# Designing a minibinder against phosphohistidine phosphatase SixA

Target, phosphohistidine phosphatase SixA: MKTLLLMRHAKSDWGDPRLPDSARPLNARGRRAATALGHWLRAQNLHPDQILCSSSVRTRETCARLKLDTAPDLIDSLYLAEADEMLAVLRRASGDLVLMLGHNPGIAEFAALLVAKAPDHDRFEDYPTGATLLVQFDIADWSALQPGTGSALHFLTPHDLP

Starting binder: HRSRPRRSARAAALRRMAALLQRLIRRLRRQLRQFRRELRQQMRRSGRRGGTSGDRRRDEALVQREQRITAGLEQAWQARVAVRRALRRARHHQ

This is the structural model for those sequences.
């Protein structure tokens, strides 16, 4: 049994037009949302044992704000990755509960690619900032992962949090 | 036959919209792949020199182009989501 937390970075700051896209940080709402997501993970007893994080500033800051005990693996190929690139990265994972932090539209497409049935949530298709899918696969190794086989256990956005 | 021609015409228009958006998304994805190739090339040059303030200024055109591609792709993709929802509604009322 393998489990994935698939999270889009929290809301980022557009205030400095001279920054490269990869260097854009979170804004104040994004920092609060990432903190709230971390509280939610702990309340659910969800403790990732591997974190696959895009190397951008906004995904790294989201991860840091979650306050997890596991250090992230920073992966350049997850920055603005398409769904097939995300699948390739996930198939090389070794953890039992993996957190992957990435970007739209690839992450929304990847979420839809993974699940056997889309969760009943109106924001699943557009995957807003901070959106998080909890999905489980009946496999012994990530290398055996097949699209369309995941059981969606939960999907939420920061708007869903107290 | 009440409202059937209008529903059929709406569904046909939505299908044409979906096709146009699919082509736009494919074009923007090609542009994004090309941009990522160029970004990797620029990162190799910057990493070897340790990145200077002059390199950041010379990269301004790449930043603007990247912002246009990513914003356009997000917008086109969101429009396609909306069209797909509308198509589901049109089929439901047949």
């Amino acid at each position: 049994m393998k489990t994935l937390l698939l999270m889009r970075h929290a809301k980022s700051d557009w205030g400095d037009p001279r920054l490269p896209d990869s260097a854009r940080p979170l804004n104040a709402r994004g920092r609060r949302a990432a903190t709230a997501l971390g509280h939610w993970l702990r309340a659910q007893n969800l403790h990732p044992d591997q974190i696959l994080c895009s190397s951008s500033v906004r995904t790294r800051e989201t991860c840091a704000r979650l306050k997890l005990d596991t250090a992230p693996d920073l992966i350049d190929s997850l920055y603005l990755a398409e769904a097939d690139e995300m699948l390739a990265v996930l198939r090389r994972a070794s953890g039992d509960l993996v957190l992957m932090l990435g970007h739209n539209p690839g992450i929304a497409e990847f979420a839809a690619l993974l699940v056997a049935k889309a969760p009943d949530h109106d924001r699943f298709e557009d995957y807003p900032t901070g959106a998080t899918l909890l999905v489980q696969f009946d496999i012994a190794d990530w290398s055996a992962l097949q699209p369309g086989t995941g059981s969606a256990l939960h999907f939420l956005t920061p708007h869903d949090l107290p | 036959h009440r409202s059937r021609p209008r529903r059929s015409a709406r569904a046909a228009a939505l299908r044409r919209m979906a096709a146009l958006l699919q082509r736009l998304i494919r074009r923007l994805r090609r542009q994004l792949r090309q941009f990522r190739r160029e970004l990797r090339q620029q990162m190799r040059r910057s990493g070897r020199r340790g990145g200077t303030s002059g390199d950041r200024r010379r990269d301004e055109a790449l930043v603007q182009r990247e912002q246009r591609i990513t914003a356009g792709l997000e917008q086109a993709w969101q429009a396609r989501v909306a069209v797909r929802r509308a198509l589901r509604r049109a089929r439901h009322h047949q």

All structures and binding effects described here are computed predictions; none come from measurements.

## Step 1: V63I/E74A/R88K

Swap in V63I/E74A/R88K and the binder ends up with about the same predicted affinity as the starting design. All three sit on the binder's helix 2. I63 rests against target P20, as valine did, and A74 gives up only a marginal touch on target R8 and N104. K88 keeps the positive charge but drops arginine's salt bridge to target E125, a loss that seems tolerable here. The starting sequence remains the working design.

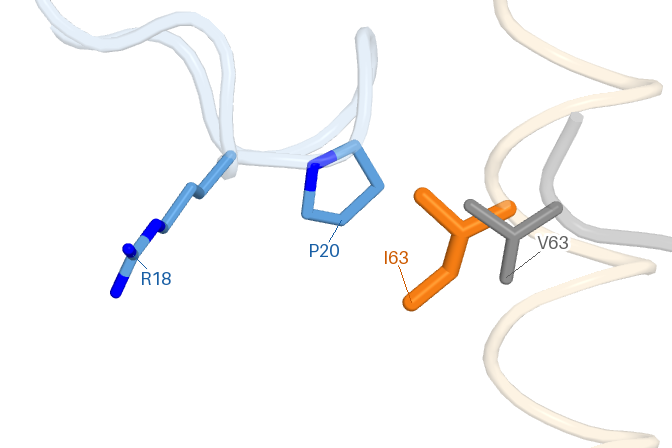
V63I near target R18 and P20, with the old binder laid onto the new pose; in close-ups the old side chain is gray, the new one orange and target residues blue. These views use one predicted model apiece and draw its polar contacts as dashes; the description keeps to bonds found in a majority of the models.

## Step 2: L32I/L73F

Once L32I/L73F is introduced, the predicted interaction with the target weakens. In the working design, L32 on helix 1 lies against target L80, and L73 on helix 2 against target P105. The variant cannot be placed reliably, so its contacts are unknown. Isoleucine branches nearer the backbone and phenylalanine is bulkier, so either might spoil a close fit. Both leucines stay.

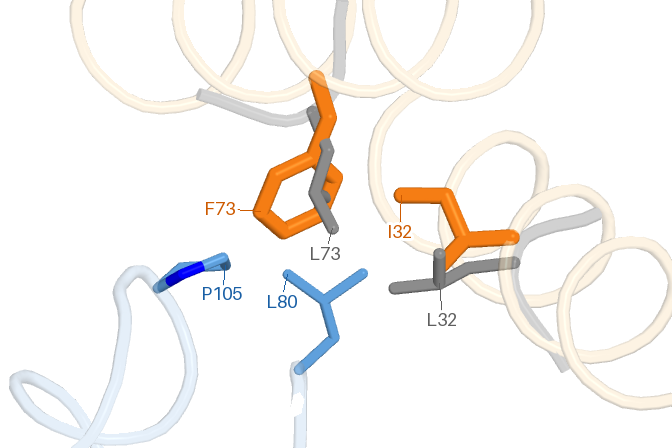
L73F and L32I near target L80 and P105, with the variant laid onto the earlier design's pose.

## Step 3: L39A/R57K

In the L39A/R57K variant, binding is predicted to be about as strong as in the working design. Neither position 39 on helix 1 nor position 57 on helix 2 holds a steady contact with the target, before or after. Binder E66 picks up a hydrogen bond to the backbone of target D21, without apparent benefit. The pair is not kept.

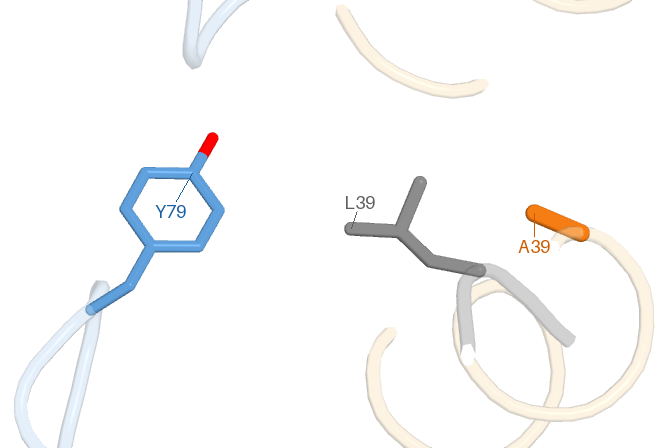
L39A, with target Y79.

## Step 4: R33N/L39K

The R33N/L39K change is roughly neutral for predicted binding. On helix 1, R33's salt bridge with target E82 becomes a hydrogen bond from asparagine, while K39 stays out of contact. Elsewhere, binder E66 and T70 gain contacts with target Y79 and D21 respectively, and binder V81 and R85 let go of target E125. Position 33 apparently does not need a positive charge, but neither substitution is adopted.

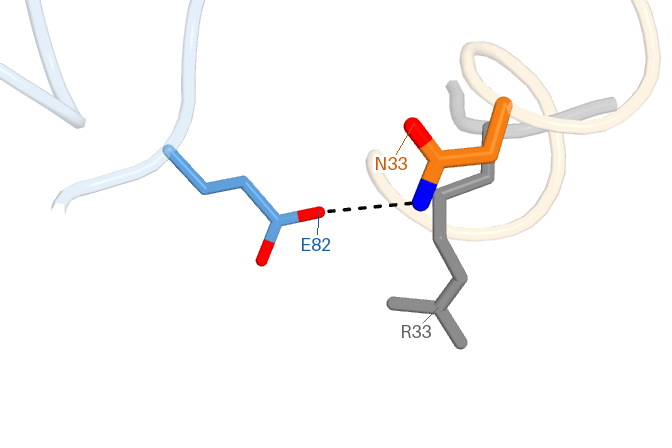
R33N beside target E82.

## Step 5: R85H/R88Y

As a result of R85H/R88Y, predicted affinity is lost. Both arginines, near the end of helix 2, form salt bridges with target E125, and R85 also hydrogen-bonds to the backbone of target D122. No dependable pose emerges for the variant. Tyrosine and mostly uncharged histidine are plausibly poor partners for this acidic patch, though their effects cannot be separated. The arginines stay.

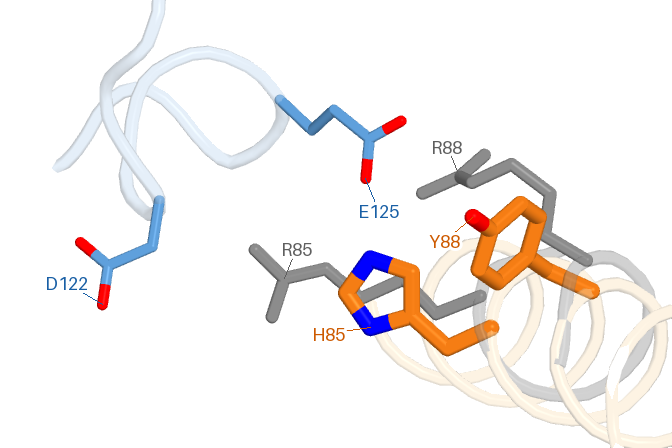
R85H and R88Y near target D122 and E125, with the variant laid onto the earlier design's pose.

## Step 6: Q78A

Introducing Q78A is expected to leave binding essentially intact. Q78 on helix 2 only grazes target D126, and alanine makes no lasting contact, so the glutamine looks dispensable. Other contacts reshuffle: binder R29, T70 and R84 meet target P105, D21 and E125 respectively, while binder V81 loses E125 and R85 loses both E125 and D122. The working design is unchanged.

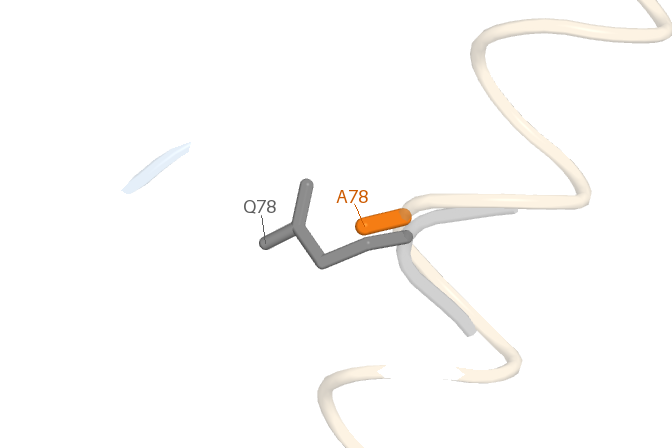
Q78A, with the old binder laid onto the new pose and no target residue close enough to draw.

## Step 7: V63I/Q67H/R80L

Swap in V63I/Q67H/R80L and you get a binder that is predicted to be stronger. On helix 2, I63 now spans target R18, L19 and P20, where valine reached only P20. Q67 merely brushed this loop, but H67 sits against target P17 and hydrogen-bonds to the backbone of L19. Position 80 makes no steady contact either way. Binder E66 and T70 also gain contacts with target D21, and binder R29 with target P105.

A better fit along the loop is the likely reason, since histidine offers both a flat ring and hydrogen-bonding nitrogens. Still, no substitution is isolated, and V63I brought no gain in step 1's combination. All three enter the working design.

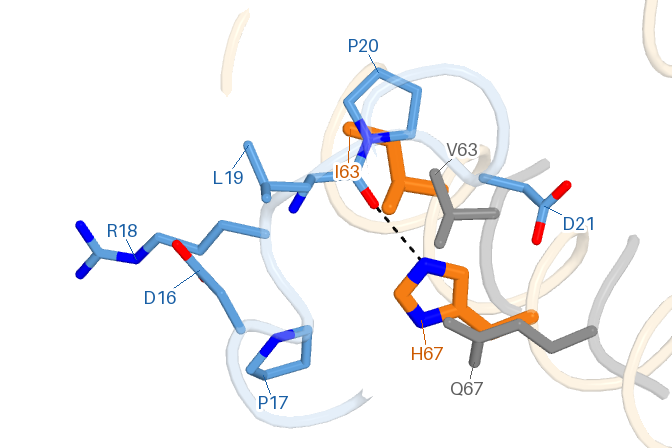
V63I and Q67H along the target stretch from D16 to D21, including P17, L19 and P20.

## Step 8: I25F/H67G/R85Q

Once I25F/H67G/R85Q is in place, the modelled interaction weakens. F25 on helix 1 meets target P105 more fully than isoleucine did. However, glycine loses H67's hold on target P17 and L19, and Q85 only skims target D122 and E125, where R85 formed a salt bridge with D126. Binder R36 gains contacts with target D21 and L80, but binder L32, T70 and L73 lose theirs. The losses probably outweigh the gains, and glycine may also loosen the helix. None of this is carried forward.

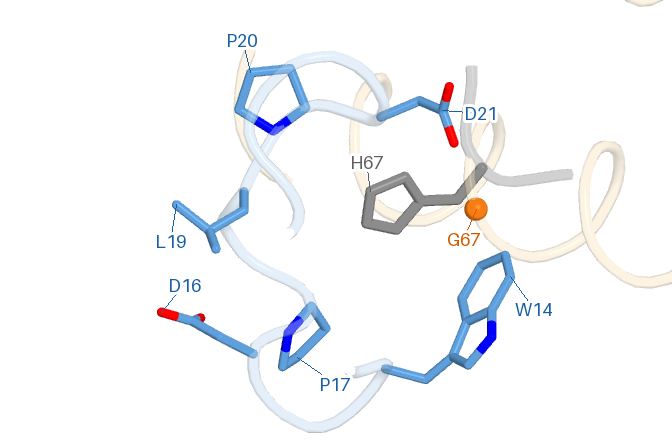
H67G beside target W14, P17, L19 and their neighbours.

## Step 9: I25V/R84H

In the I25V/R84H variant, predicted binding roughly matches the working design. V25 loses a faint touch on target P105, and H84 on helix 2 loses arginine's contact with target E125. Binder R36 trades packing against target Y79 for a hydrogen bond to its backbone and a salt bridge with target E85. Binder E66 also bonds to Y79, while T70 leaves target D21. These exchanges may simply cancel, and the pair is set aside.

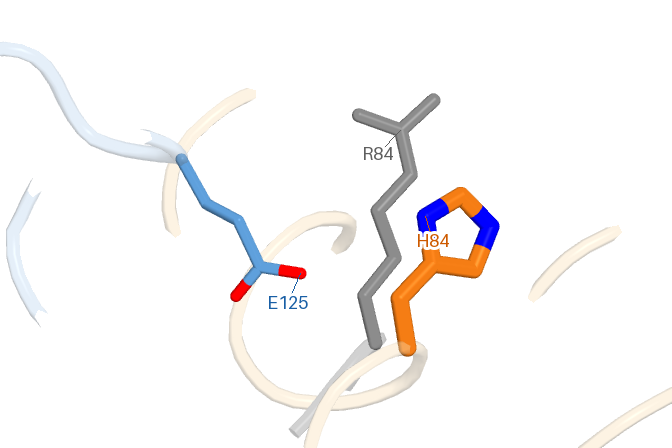
R84H near target E125.

## Step 10: E66I

The E66I change hurts predicted binding. E66 on helix 2 lies against target D21 and hydrogen-bonds to its backbone, and isoleucine keeps neither contact. As a lone substitution, this ties the loss to position 66. A short, branched, nonpolar side chain presumably lacks the reach and polar tip that suit this spot. E66 stays.

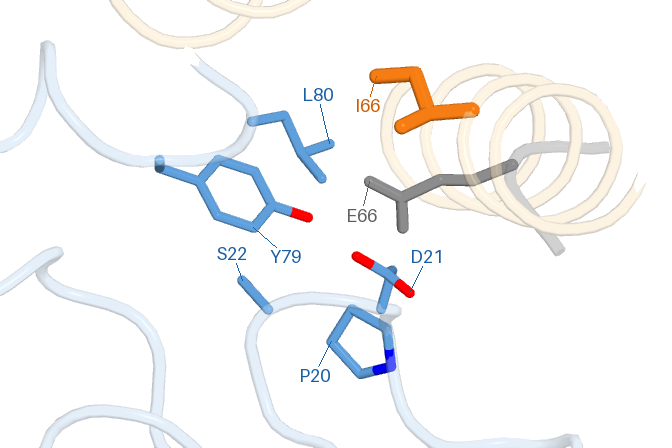
E66I among target P20, D21, S22, Y79 and L80.

## Step 11: I25L/R84A/R88Q

As a result of I25L/R84A/R88Q, predicted affinity falls sharply. L25 loses the light touch on target P105, while A84 and Q88 both lose target E125, including R88's salt bridge. Binder R29 and I63 also slip from target P105 and R18 respectively, although binder R36 gains a hydrogen bond to the backbone of target Y79.

Steps 1 and 9 each tolerated losing one of these arginines, so removing both positive charges beside an acidic patch may be what costs so much. A contribution from I25L cannot be excluded. The variant is dropped.

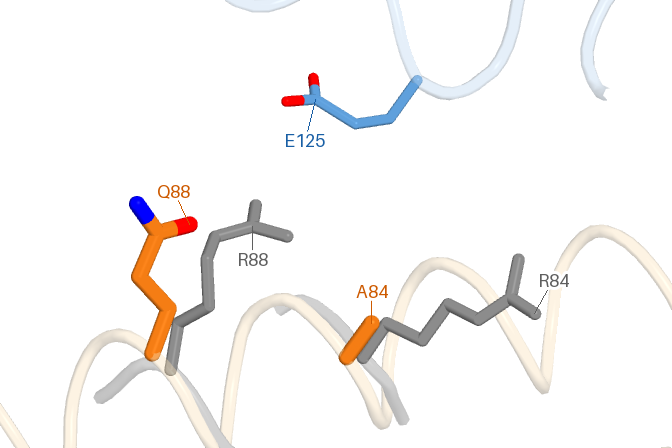
R88Q and R84A near target E125.

## Step 12: E66N/R85L

Introducing E66N/R85L is expected to lower binding greatly. It replaces the glutamate bonded to target D21's backbone and the arginine paired with target D126, and the variant has no trustworthy pose. Asparagine may be too short, and leucine cannot form a salt bridge, but their shares of the loss are unknown. Neither is kept.

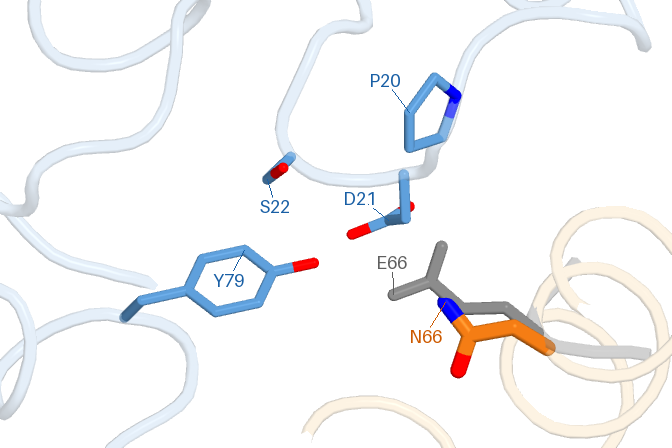
E66N near target P20, D21, S22 and Y79, with the variant laid onto the earlier design's pose.

## Step 13: R85E/R88H

Swap in R85E/R88H and the binder ends up far weaker in the prediction. The salt bridges to target D126 and E125 vanish, and neither new side chain finds a steady partner. The binder shifts on the target, and its L73 comes away from target P105. Removing positive charge while adding a carboxylate near this acidic patch is a likely cause. The working design stands.

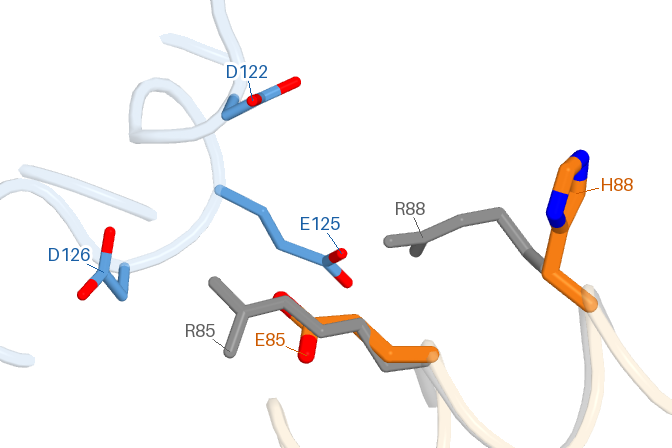
R85E and R88H near target D122, E125 and D126.

## Step 14: F35L/R36H

Once F35L/R36H is introduced, the predicted interaction strengthens greatly. On helix 1, position 35 has no steady target contact before or after, and H36 lies against target Y79, as arginine did. The only other change is that binder T70 leaves target D21, so the contacts do not explain the gain. A compact ring might suit the tyrosine better, or L35 might help the helices settle together, but these are guesses. Both join the working design.

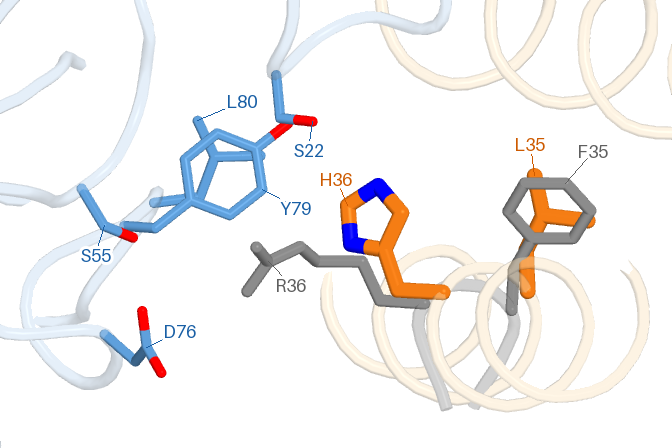
R36H and F35L, with target S22, S55, D76, Y79 and L80.

## Step 15: Q31L

In the Q31L variant, predicted affinity is about level with the working design. Neither glutamine nor leucine at this helix 1 position engages the target, so the added hydrophobic surface seems to have nothing there to work with. Binder V81 loses its contact with target E125 at no evident cost. Q31 is retained.

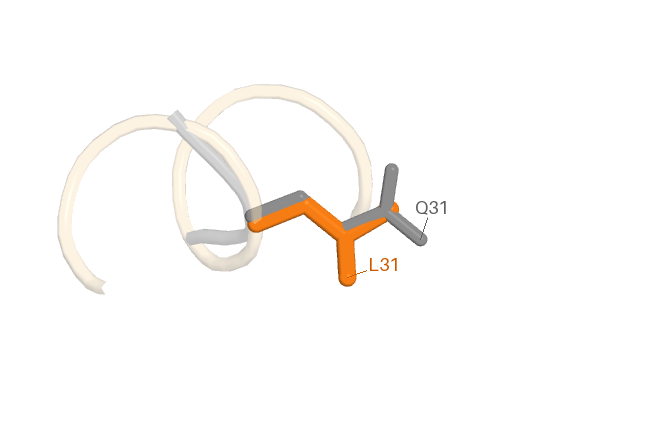
Q31L, with no target residue close enough to draw.

## Step 16: E66Y/L73E/R85Y

The E66Y/L73E/R85Y change badly hurts predicted binding. It alters contacts all along helix 2: E66 with target D21, L73 with target P105, and R85 with target D122 and D126. No reliable pose is found. A bulky ring at 66, a charge facing proline at 73 and a lost positive charge at 85 could each contribute. All are discarded.

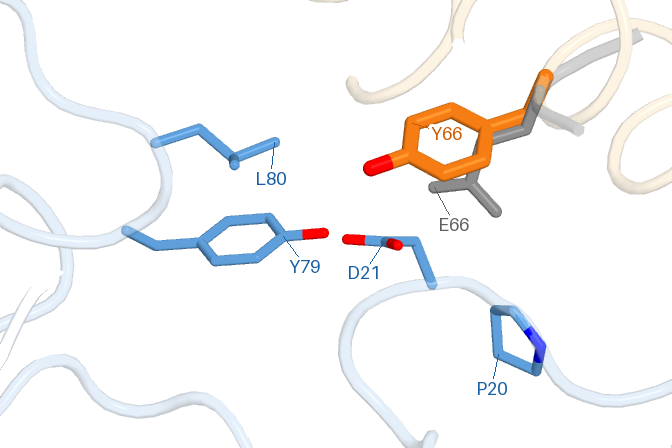
E66Y near target P20, D21, Y79 and L80, with the variant laid onto the earlier design's pose.

## Step 17: R33L

As a result of R33L, predicted affinity is gained. R33 on helix 1 formed salt bridges with target E82 and E85, whereas leucine nestles against target Y79 and L80. Binder R29 now pairs with E85 and hydrogen-bonds to the backbone of L80. Binder E66 also sheds a close like-charge approach to target D21, while V81 leaves target E125.

Leucine probably helps by covering nonpolar surface while R29 serves the acidic residues. That fits step 4, where polar asparagine, alongside L39K, brought no gain. R33L is kept.

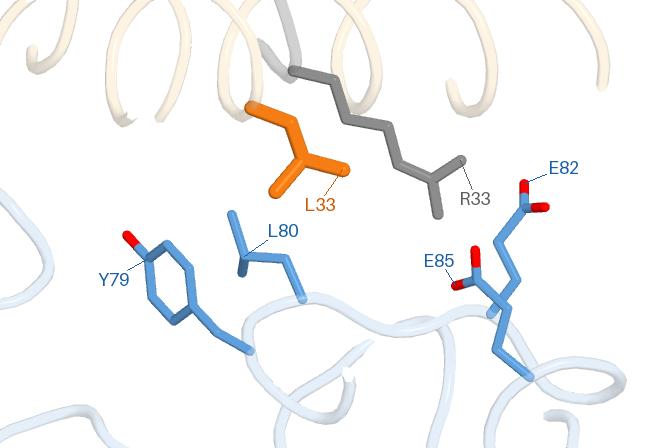
R33L among target Y79, L80, E82 and E85.

## The final design

The best design overall carries R33L/F35L/R36H/V63I/Q67H/R80L. It is predicted to bind far better than the start, and its interface is modelled with confidence.

Final binder: HRSRPRRSARAAALRRMAALLQRLIRRLRRQLLQLHRELRQQMRRSGRRGGTSGDRRRDEALIQREHRITAGLEQAWQALVAVRRALRRARHHQ

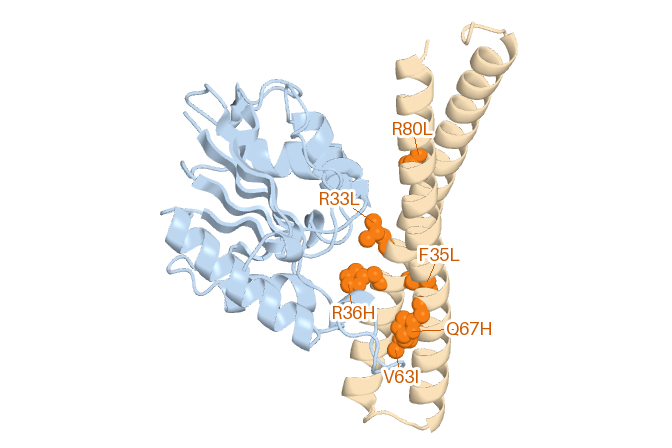
The whole final complex, with the target pale blue, the binder pale orange and side chains that differ from the start as orange spheres.

## What this target wants from a binder

Around target Y79 and L80, the predictions favor leucines at binder positions 32 and 33, with H36 against the tyrosine and R29 pairing with target E82 and E85. H36 arrived with L35, so keep them together.

Along the target's P17 to D21 stretch, they favor binder I63 for nonpolar contact, H67 for ring packing and a backbone hydrogen bond, and E66 for a polar tip that reaches D21's backbone. Binder M43 also covers target P20.

At target P105, the favored design uses binder L73 and W77, with the tryptophan extending to target A108, E109 and D126. Like R29 and M43, W77 is never varied, so its role is inferred from structure alone.

Toward the end of helix 2, the predictions favor positive charge: binder R84 pairs with target E109, R85 with target E125 and D126, and R88 with E125. Every variant replacing R85 fares worse, though each carries other substitutions too.

They disfavor stripping several of these arginines, adding an acid among them, or putting isoleucine at 66. Combinations that remove H67 or replace L73 also fare poorly, while the changes tried at binder positions 31, 39, 57 and 78 make little predicted difference.